The target is a GRAM domain-containing protein from Virgibacillus.

Target sequence: MYLIARQPYSKVERVISSAGQQHIKHQRMMYMYEEEIVTQYHTFPLEIVNDVSFREINGSGGLLYLHTMKGVFTYMVAQPPYLFIQAFKNHVNRW

Starting minibinder sequence: NLIEFKDMDDFIVFAFKVYDELEAEQIAEGYTMTEEDKDLIQSMAWQKSMSYSTGRGLKLYKLEN

Co-folded model of the target and the binder:
Amino acid sequence: MYLIARQPYSKVERVISSAGQQHIKHQRMMYMYEEEIVTQYHTFPLEIVNDVSFREINGSGGLLYLHTMKGVFTYMVAQPPYLFIQAFKNHVNRW
Amino acid sequence: NLIEFKDMDDFIVFAFKVYDELEAEQIAEGYTMTEEDKDLIQSMAWQKSMSYSTGRGLKLYKLEN
């Protein structure tokens, strides 16, 4: 199985203590292979992925959206994921 | 009901309030949540939180052709 592209994303953990709330950002990786996109908890066959898009939050970071037949899944990214989106578009347009 | 999020941290704070609402709904319906379920609810909270945005940080990236 060939790796086509990868995209770092953040998994945010909220830690609640007597001192208050803190947010810990853990780096995770999204992998695109020839037939699927793999994340920490999900594997999406590319045949069910209709689109990949990005929405910015006041600056450079924002949300990456996987639009699938099973719903929309979102991932927090620190930088606009244009290369990942381009790789997706290029790959699916070969079919 | 539109919100201007100043930065990612501002968005995260708001989104966890939405997460708490969605989680409470699942618990009230009798569901026991796995870690995968919690990840899904967090994704839903991100989506709902973004729907309140003023649109100033919302850009749809699309490649033509």

All structures and binding outcomes described here are computed predictions, not laboratory measurements.

What does Tyr31His+Tyr61Pro do to the starting binder?

Prediction: The pair is expected to enhance affinity, and this variant becomes the working design. Both positions lie in binder loops, and position 31 has no stable contact with the target before or after. Tyr61 made a backbone hydrogen bond with target Phe54 and rested on target Tyr82 and Ile85, whereas Pro61 lies against target Phe73. Binder Leu58 also settles onto target Tyr65 and Val72, while binder Val13 leaves target His23. Proline restricts the backbone and may favor this new placement of the tail, though neither mutation is tested alone.

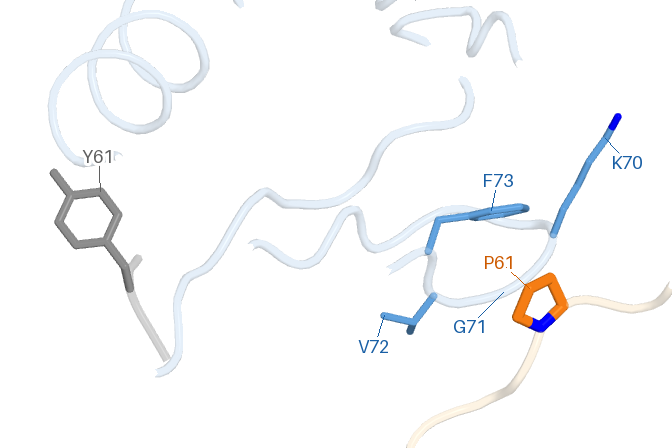
Tyr61Pro near target Lys70, Gly71, Val72 and Phe73, with the old binder overlaid on the new pose (old side chain gray, new one orange, target residues blue). Throughout, dashed lines are the polar contacts of just the one model drawn; the description keeps to bonds found in a majority of the models.

How does Asp39Glu, in the binder's second helix, fare?

Prediction: It scores far below the working design. Asp39 forms a salt bridge with target Lys11 and leans on target Tyr41. Glutamate keeps only the tyrosine contact, and binder Leu58 comes away from target Tyr65 and Val72. Since the charge is unchanged, the extra methylene probably puts the carboxylate out of position.

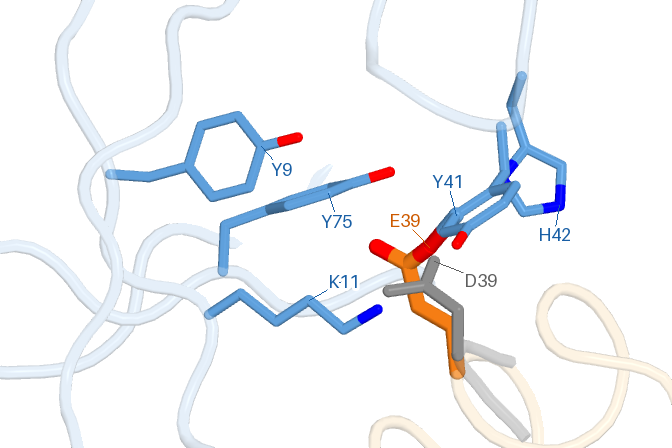
Asp39Glu with target Tyr9, Lys11, Tyr41, His42 and Tyr75.

What happens with Tyr19Arg+Thr54Ser, one mutation in each helix?

Prediction: Modelled binding is much weaker. Tyr19 grazed target Arg14 and Thr54 sat against target Arg55, but neither replacement holds a contact. Binder Gln42 loses its hydrogen bond to the backbone of target Val12, and binder Leu58 loses its packing. Repulsion between arginines could contribute, as could the loss of threonine's methyl group.

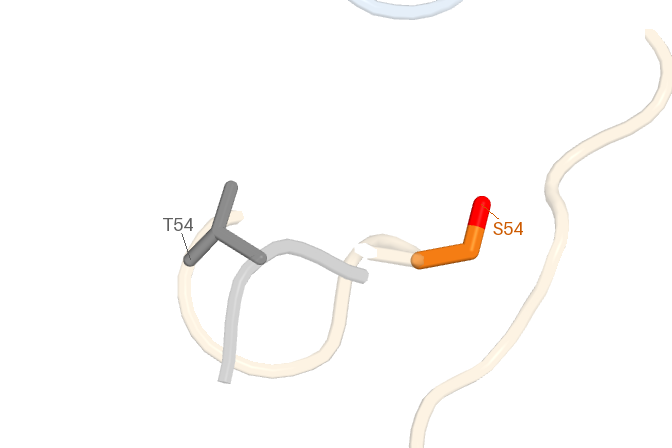
Thr54Ser, with the old binder overlaid on the new pose and no target residue near enough to draw.

And Asp9Lys+Glu35Asp?

Prediction: The predicted effect is strongly negative. In the first helix, Lys9 gives up the salt bridge that Asp9 made with target Lys25. In the second, Asp35 meets target Tyr41 more fully than Glu35 did, while binder Leu58 again lifts off the target. Reversing a charge beside a lysine is a plausible cause, although the two mutations cannot be separated.

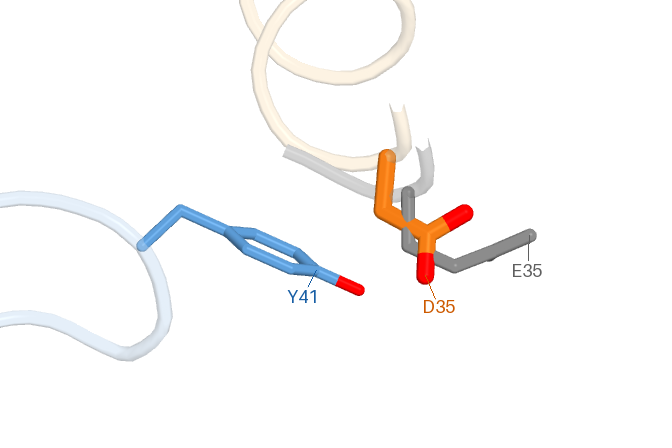
Glu35Asp beside target Tyr41.

What if the mutation at position 35 is Glu35Trp, on its own?

Prediction: This is expected to reduce affinity sharply. Glu35 only brushed target Tyr41, and tryptophan finds no lasting partner. Binder Glu36 and Asp39 both lose contact with that tyrosine, and binder Leu40 leaves target Phe73, although binder Ser43 gains a hydrogen bond to the backbone of target Val72. The bulky ring seems to unseat this stretch of helix.

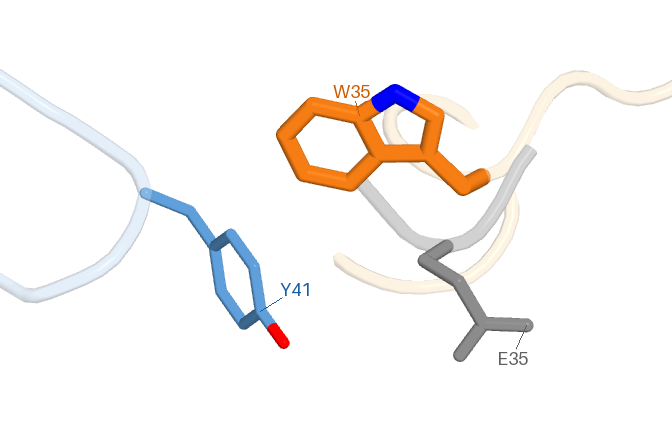
Glu35Trp beside target Tyr41.

How does the second helix respond to Leu40Gln?

Prediction: The variant scores below the working design. Leu40 nestles against target Phe73, while glutamine only skims that ring and target His42. The contacts of binder Leu58 disappear too. A polar amide is probably a poorer match for the aromatic surface than a branched hydrocarbon.

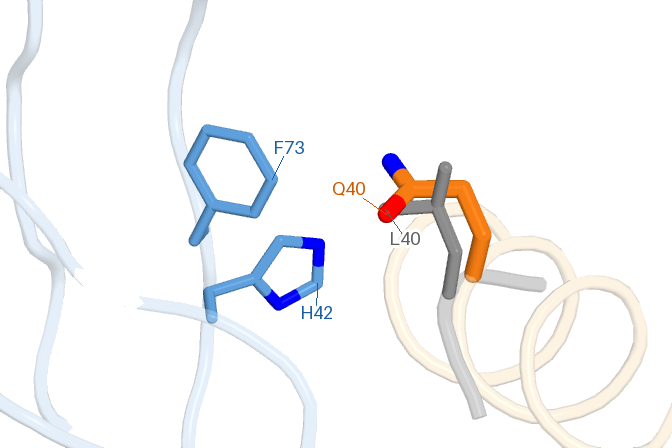
Leu40Gln with target His42 and Phe73.

What comes of Phe16Trp in the first helix?

Prediction: Predicted binding is weaker. Tryptophan retains phenylalanine's contacts with target Val12, Arg14 and His23 and reaches target Glu13 as well. Binder Ser43 gains a hydrogen bond to target Thr74, but binder Trp46 loses touch with target Val12. The larger ring may extend its own reach at the expense of neighboring packing.

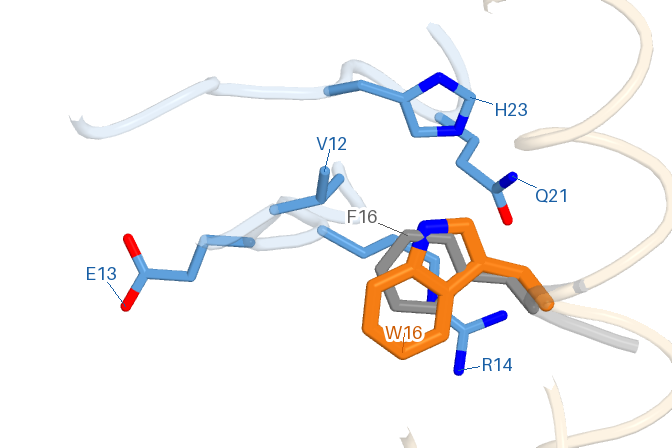
Phe16Trp among target Val12, Glu13, Arg14, Gln21 and His23.

What does adding a hydroxyl through Phe11Tyr do?

Prediction: A large drop in affinity is expected. From the first helix, Phe11 covers a nonpolar patch made of target Ile57, Leu63 and Met76, and tyrosine no longer contacts the methionine. Binder Leu58 also leaves target Val72, while binder Val13 regains target His23. Burying a hydroxyl without a hydrogen-bond partner is costly, which may explain the result.

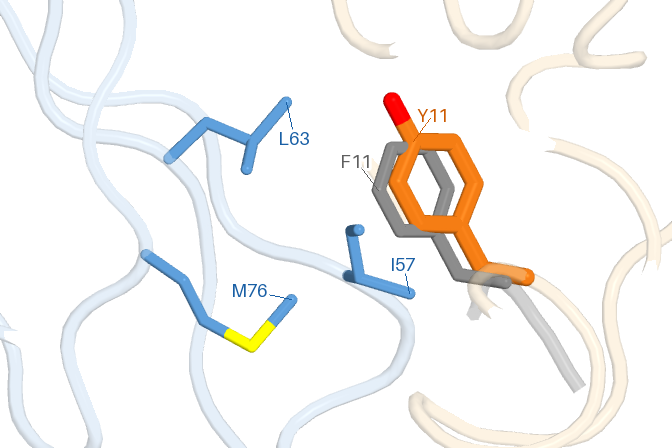
Phe11Tyr with target Ile57, Leu63 and Met76.

Back at position 39, how does Asp39His compare?

Prediction: It scores far below the working design. Histidine still lies against target Tyr41, but the salt bridge to target Lys11 is gone. Binder Val13 picks up target His23, and binder Leu58 slips off target Val72. A mostly neutral ring apparently cannot stand in for the carboxylate.

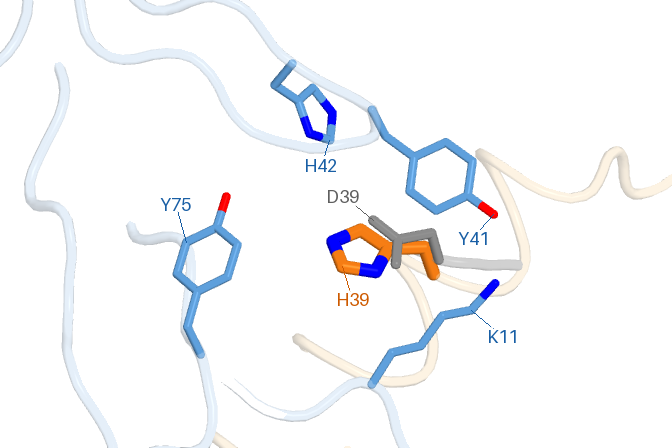
Asp39His with target Lys11, Tyr41, His42 and Tyr75.

What is the effect of Asp20His+Glu36Asn?

Prediction: The predicted effect is heavily negative. In the working design, Asp20 on the first helix pairs with target Arg14, and Glu36 on the second rests on target Tyr41. The variant cannot be placed reliably on the target, so its new contacts are unknown. Removing both negative charges may matter, but the structure offers no firm explanation.

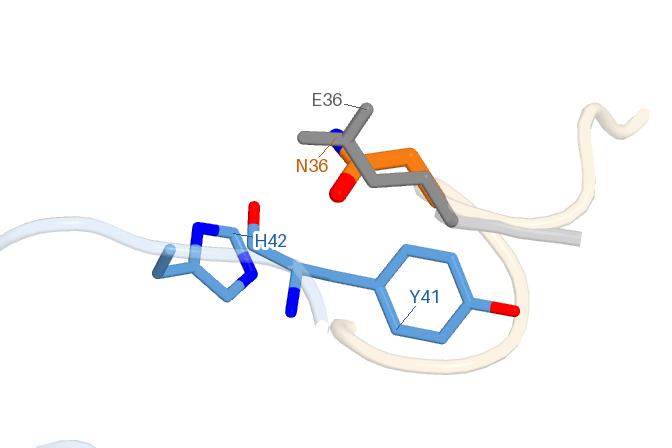
Glu36Asn near target Tyr41 and His42, with the variant overlaid on the earlier design's pose.

Where does Asp39Leu land?

Prediction: Computed binding is much weaker. Leucine branches much as aspartate does and keeps the contact with target Tyr41, but it cannot form a salt bridge with target Lys11. Binder Glu36 and Leu58 also lose their packing. Glutamate, histidine and leucine all keep the tyrosine and lose the lysine, which suggests that this position needs both aspartate's charge and its short reach.

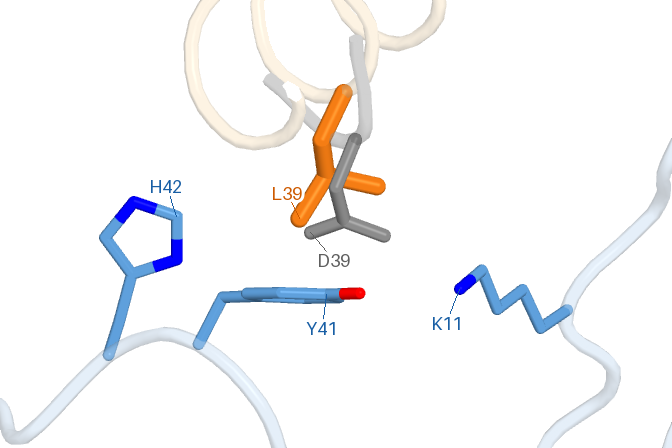
Asp39Leu with target Lys11, Tyr41 and His42.

What about an aromatic residue in each helix, Asp20Trp+Met50Phe?

Prediction: Together they are expected to reduce affinity greatly. Trp20 trades the salt bridge with target Arg14 for packing against that residue and target Gln21, with a hydrogen bond to the latter. Phe50 touches target Arg55, Ile57 and Leu63, just as methionine did, while binder Leu58 loses target Val72. The missing charge pair is a reasonable suspect, but the rigid ring at position 50 could also fit poorly.

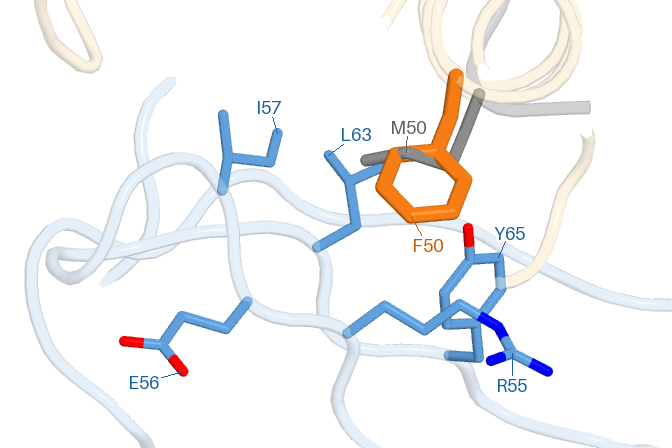
Met50Phe among target Arg55, Glu56, Ile57, Leu63 and Tyr65.

What does Arg56Ile do in the loop after the second helix?

Prediction: The predicted effect is positive, and Ile56 joins the working design. Neither side chain makes a persistent contact with the target. Nearby, binder Lys59 gains a hydrogen bond to the backbone of target Met69, while binder Gln47 stops packing against target Val72. The benefit may be indirect, with the beta-branched isoleucine influencing how the loop lies.

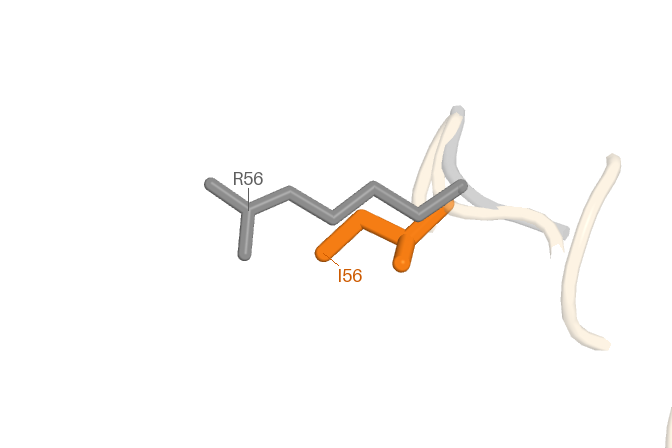
Arg56Ile, with no target residue close enough to show.

On this background, how does Asp7Glu+Phe16Tyr perform?

Prediction: It scores below the new working design. Binder loop position 7 stays in glancing contact with target Ile57 and Asn58. Tyr16 keeps phenylalanine's packing partners and adds a hydrogen bond to the backbone of target Val12. Binder Ser43 also gains hydrogen bonds to target Thr74, and binder Gln47 packs against target Val72 again. These added contacts do not account for the decline.

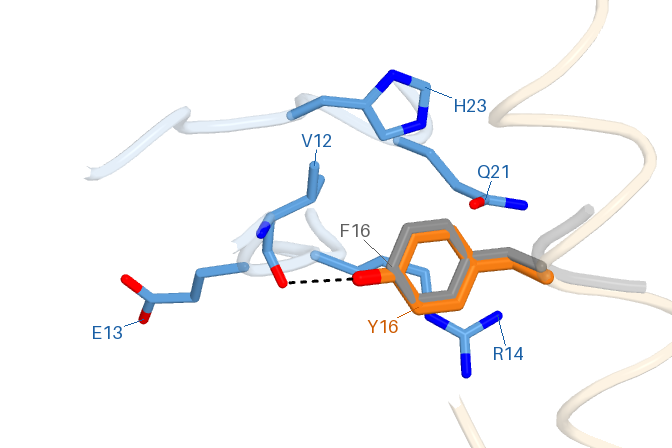
Phe16Tyr among target Val12, Glu13, Arg14, Gln21 and His23.

What follows from Gly57Glu?

Prediction: Predicted binding is about the same, so the working design keeps glycine. Neither residue engages the target steadily from this loop position. Binder Gln47 gains packing with target Val72 as binder Glu35 loses it with target Tyr41. The loop seems to have room here for a charged side chain.

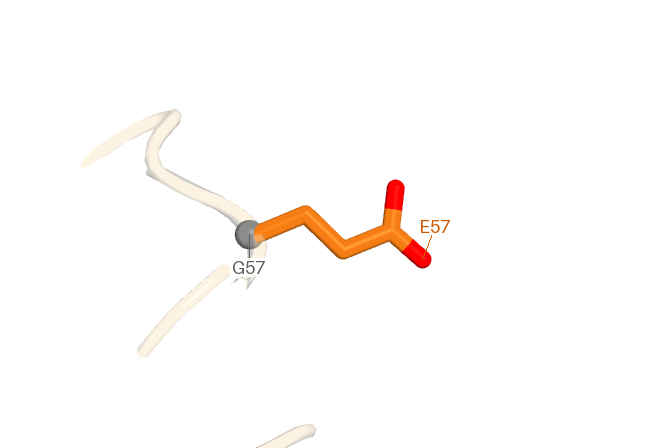
Gly57Glu, with no target residue within drawing range.

Further along the loop, what does Lys59Pro bring?

Prediction: It scores about level with the working design and is not carried forward. Proline drops lysine's hydrogen bond to target Met69 and its contact with target Gly71, but preserves the backbone-to-backbone hydrogen bond with target Val72. Binder Gln47 also regains its packing against that valine.

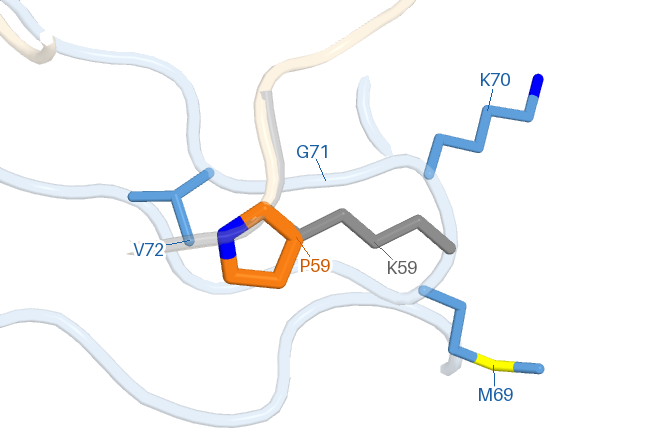
Lys59Pro with target Met69, Lys70, Gly71 and Val72.

And a charge reversal at the same spot, Lys59Glu?

Prediction: The predicted effect is neutral, and lysine stays. Glutamate loses the bond to target Met69 while keeping the contact with target Gly71 and the backbone bond to target Val72. Lysine, proline and glutamate all share that last interaction, so the main chain probably matters more here than the side chain.

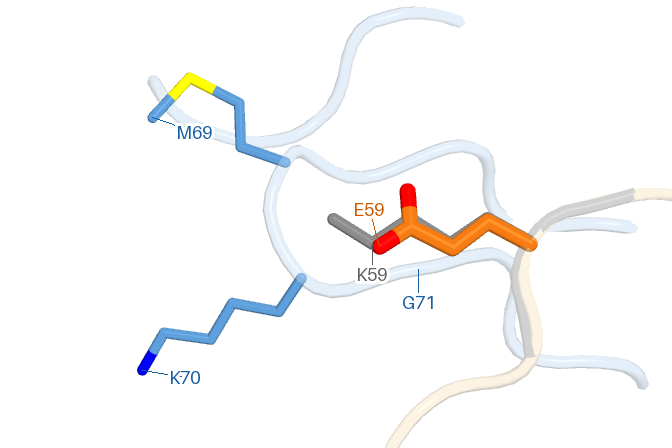
Lys59Glu with target Met69, Lys70 and Gly71.

How does Asp37Asn, in the second helix, turn out?

Prediction: It is expected to enhance affinity and enters the working design. The mutation replaces a negative charge with a neutral amide of similar size. Neither residue has a stable contact with the target, so the contacts leave this gain unexplained.

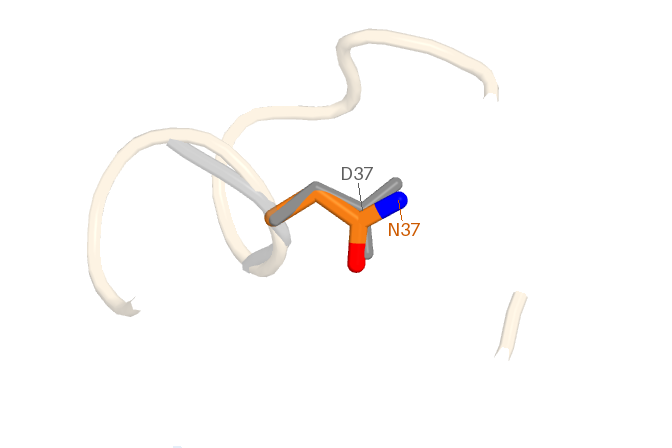
Asp37Asn, with no target residue near enough to appear.

The best design overall carries Tyr31His+Asp37Asn+Arg56Ile+Tyr61Pro. Its predicted binding is far stronger than that of the starting binder, and its interface is modelled with confidence.

Final sequence: NLIEFKDMDDFIVFAFKVYDELEAEQIAEGHTMTEENKDLIQSMAWQKSMSYSTGIGLKLPKLEN

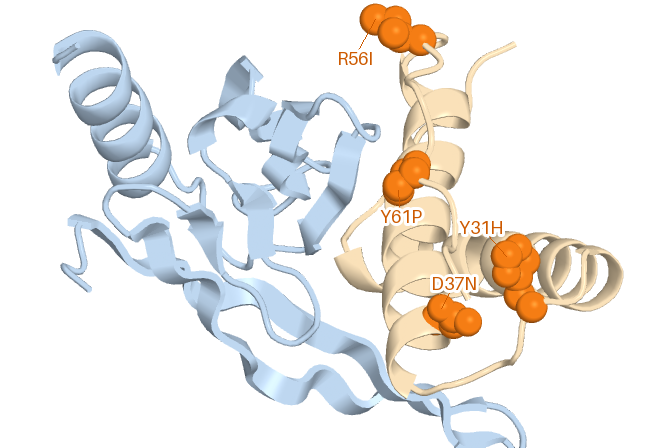
The whole final complex, with the target pale blue, the binder pale orange and the side chains that differ from the start as orange spheres.

For this target, the predictions favor a nonpolar center flanked by well-placed acids. Binder Met8, Phe11, Ile12, Trp46 and Met50 together cover target Val12, Ile57, Leu63 and Met76. Binder Phe16 lies against target Val12, Arg14 and His23, and binder Leu40 against target His42 and Phe73. Phenylalanine is preferred over tyrosine at binder position 11 and over tryptophan at 16, and leucine over glutamine at 40, so added polarity or bulk looks risky in this region.

Among the binder's charges, the clearest preference is for Asp39 opposite target Lys11, where even glutamate scores far lower. Asp20 opposite target Arg14 also looks worth keeping, although it is only ever changed alongside another residue. Tryptophan is disfavored at binder position 35, beside target Tyr41. Further along that helix, Gln42, Ser43 and Gln47 offer polar groups to the target's backbone, a role that no variant tests directly.

Finally, the predictions favor a binder tail that lays Leu58 on target Tyr65 and Val72, pairs the backbone of residue 59 with that valine, and sets Pro61 against target Phe73. Binder positions 57 and 59 tolerate quite different side chains. The predicted gains come from mutations in loops or at positions out of contact with the target, with the helices' contact residues left as they are.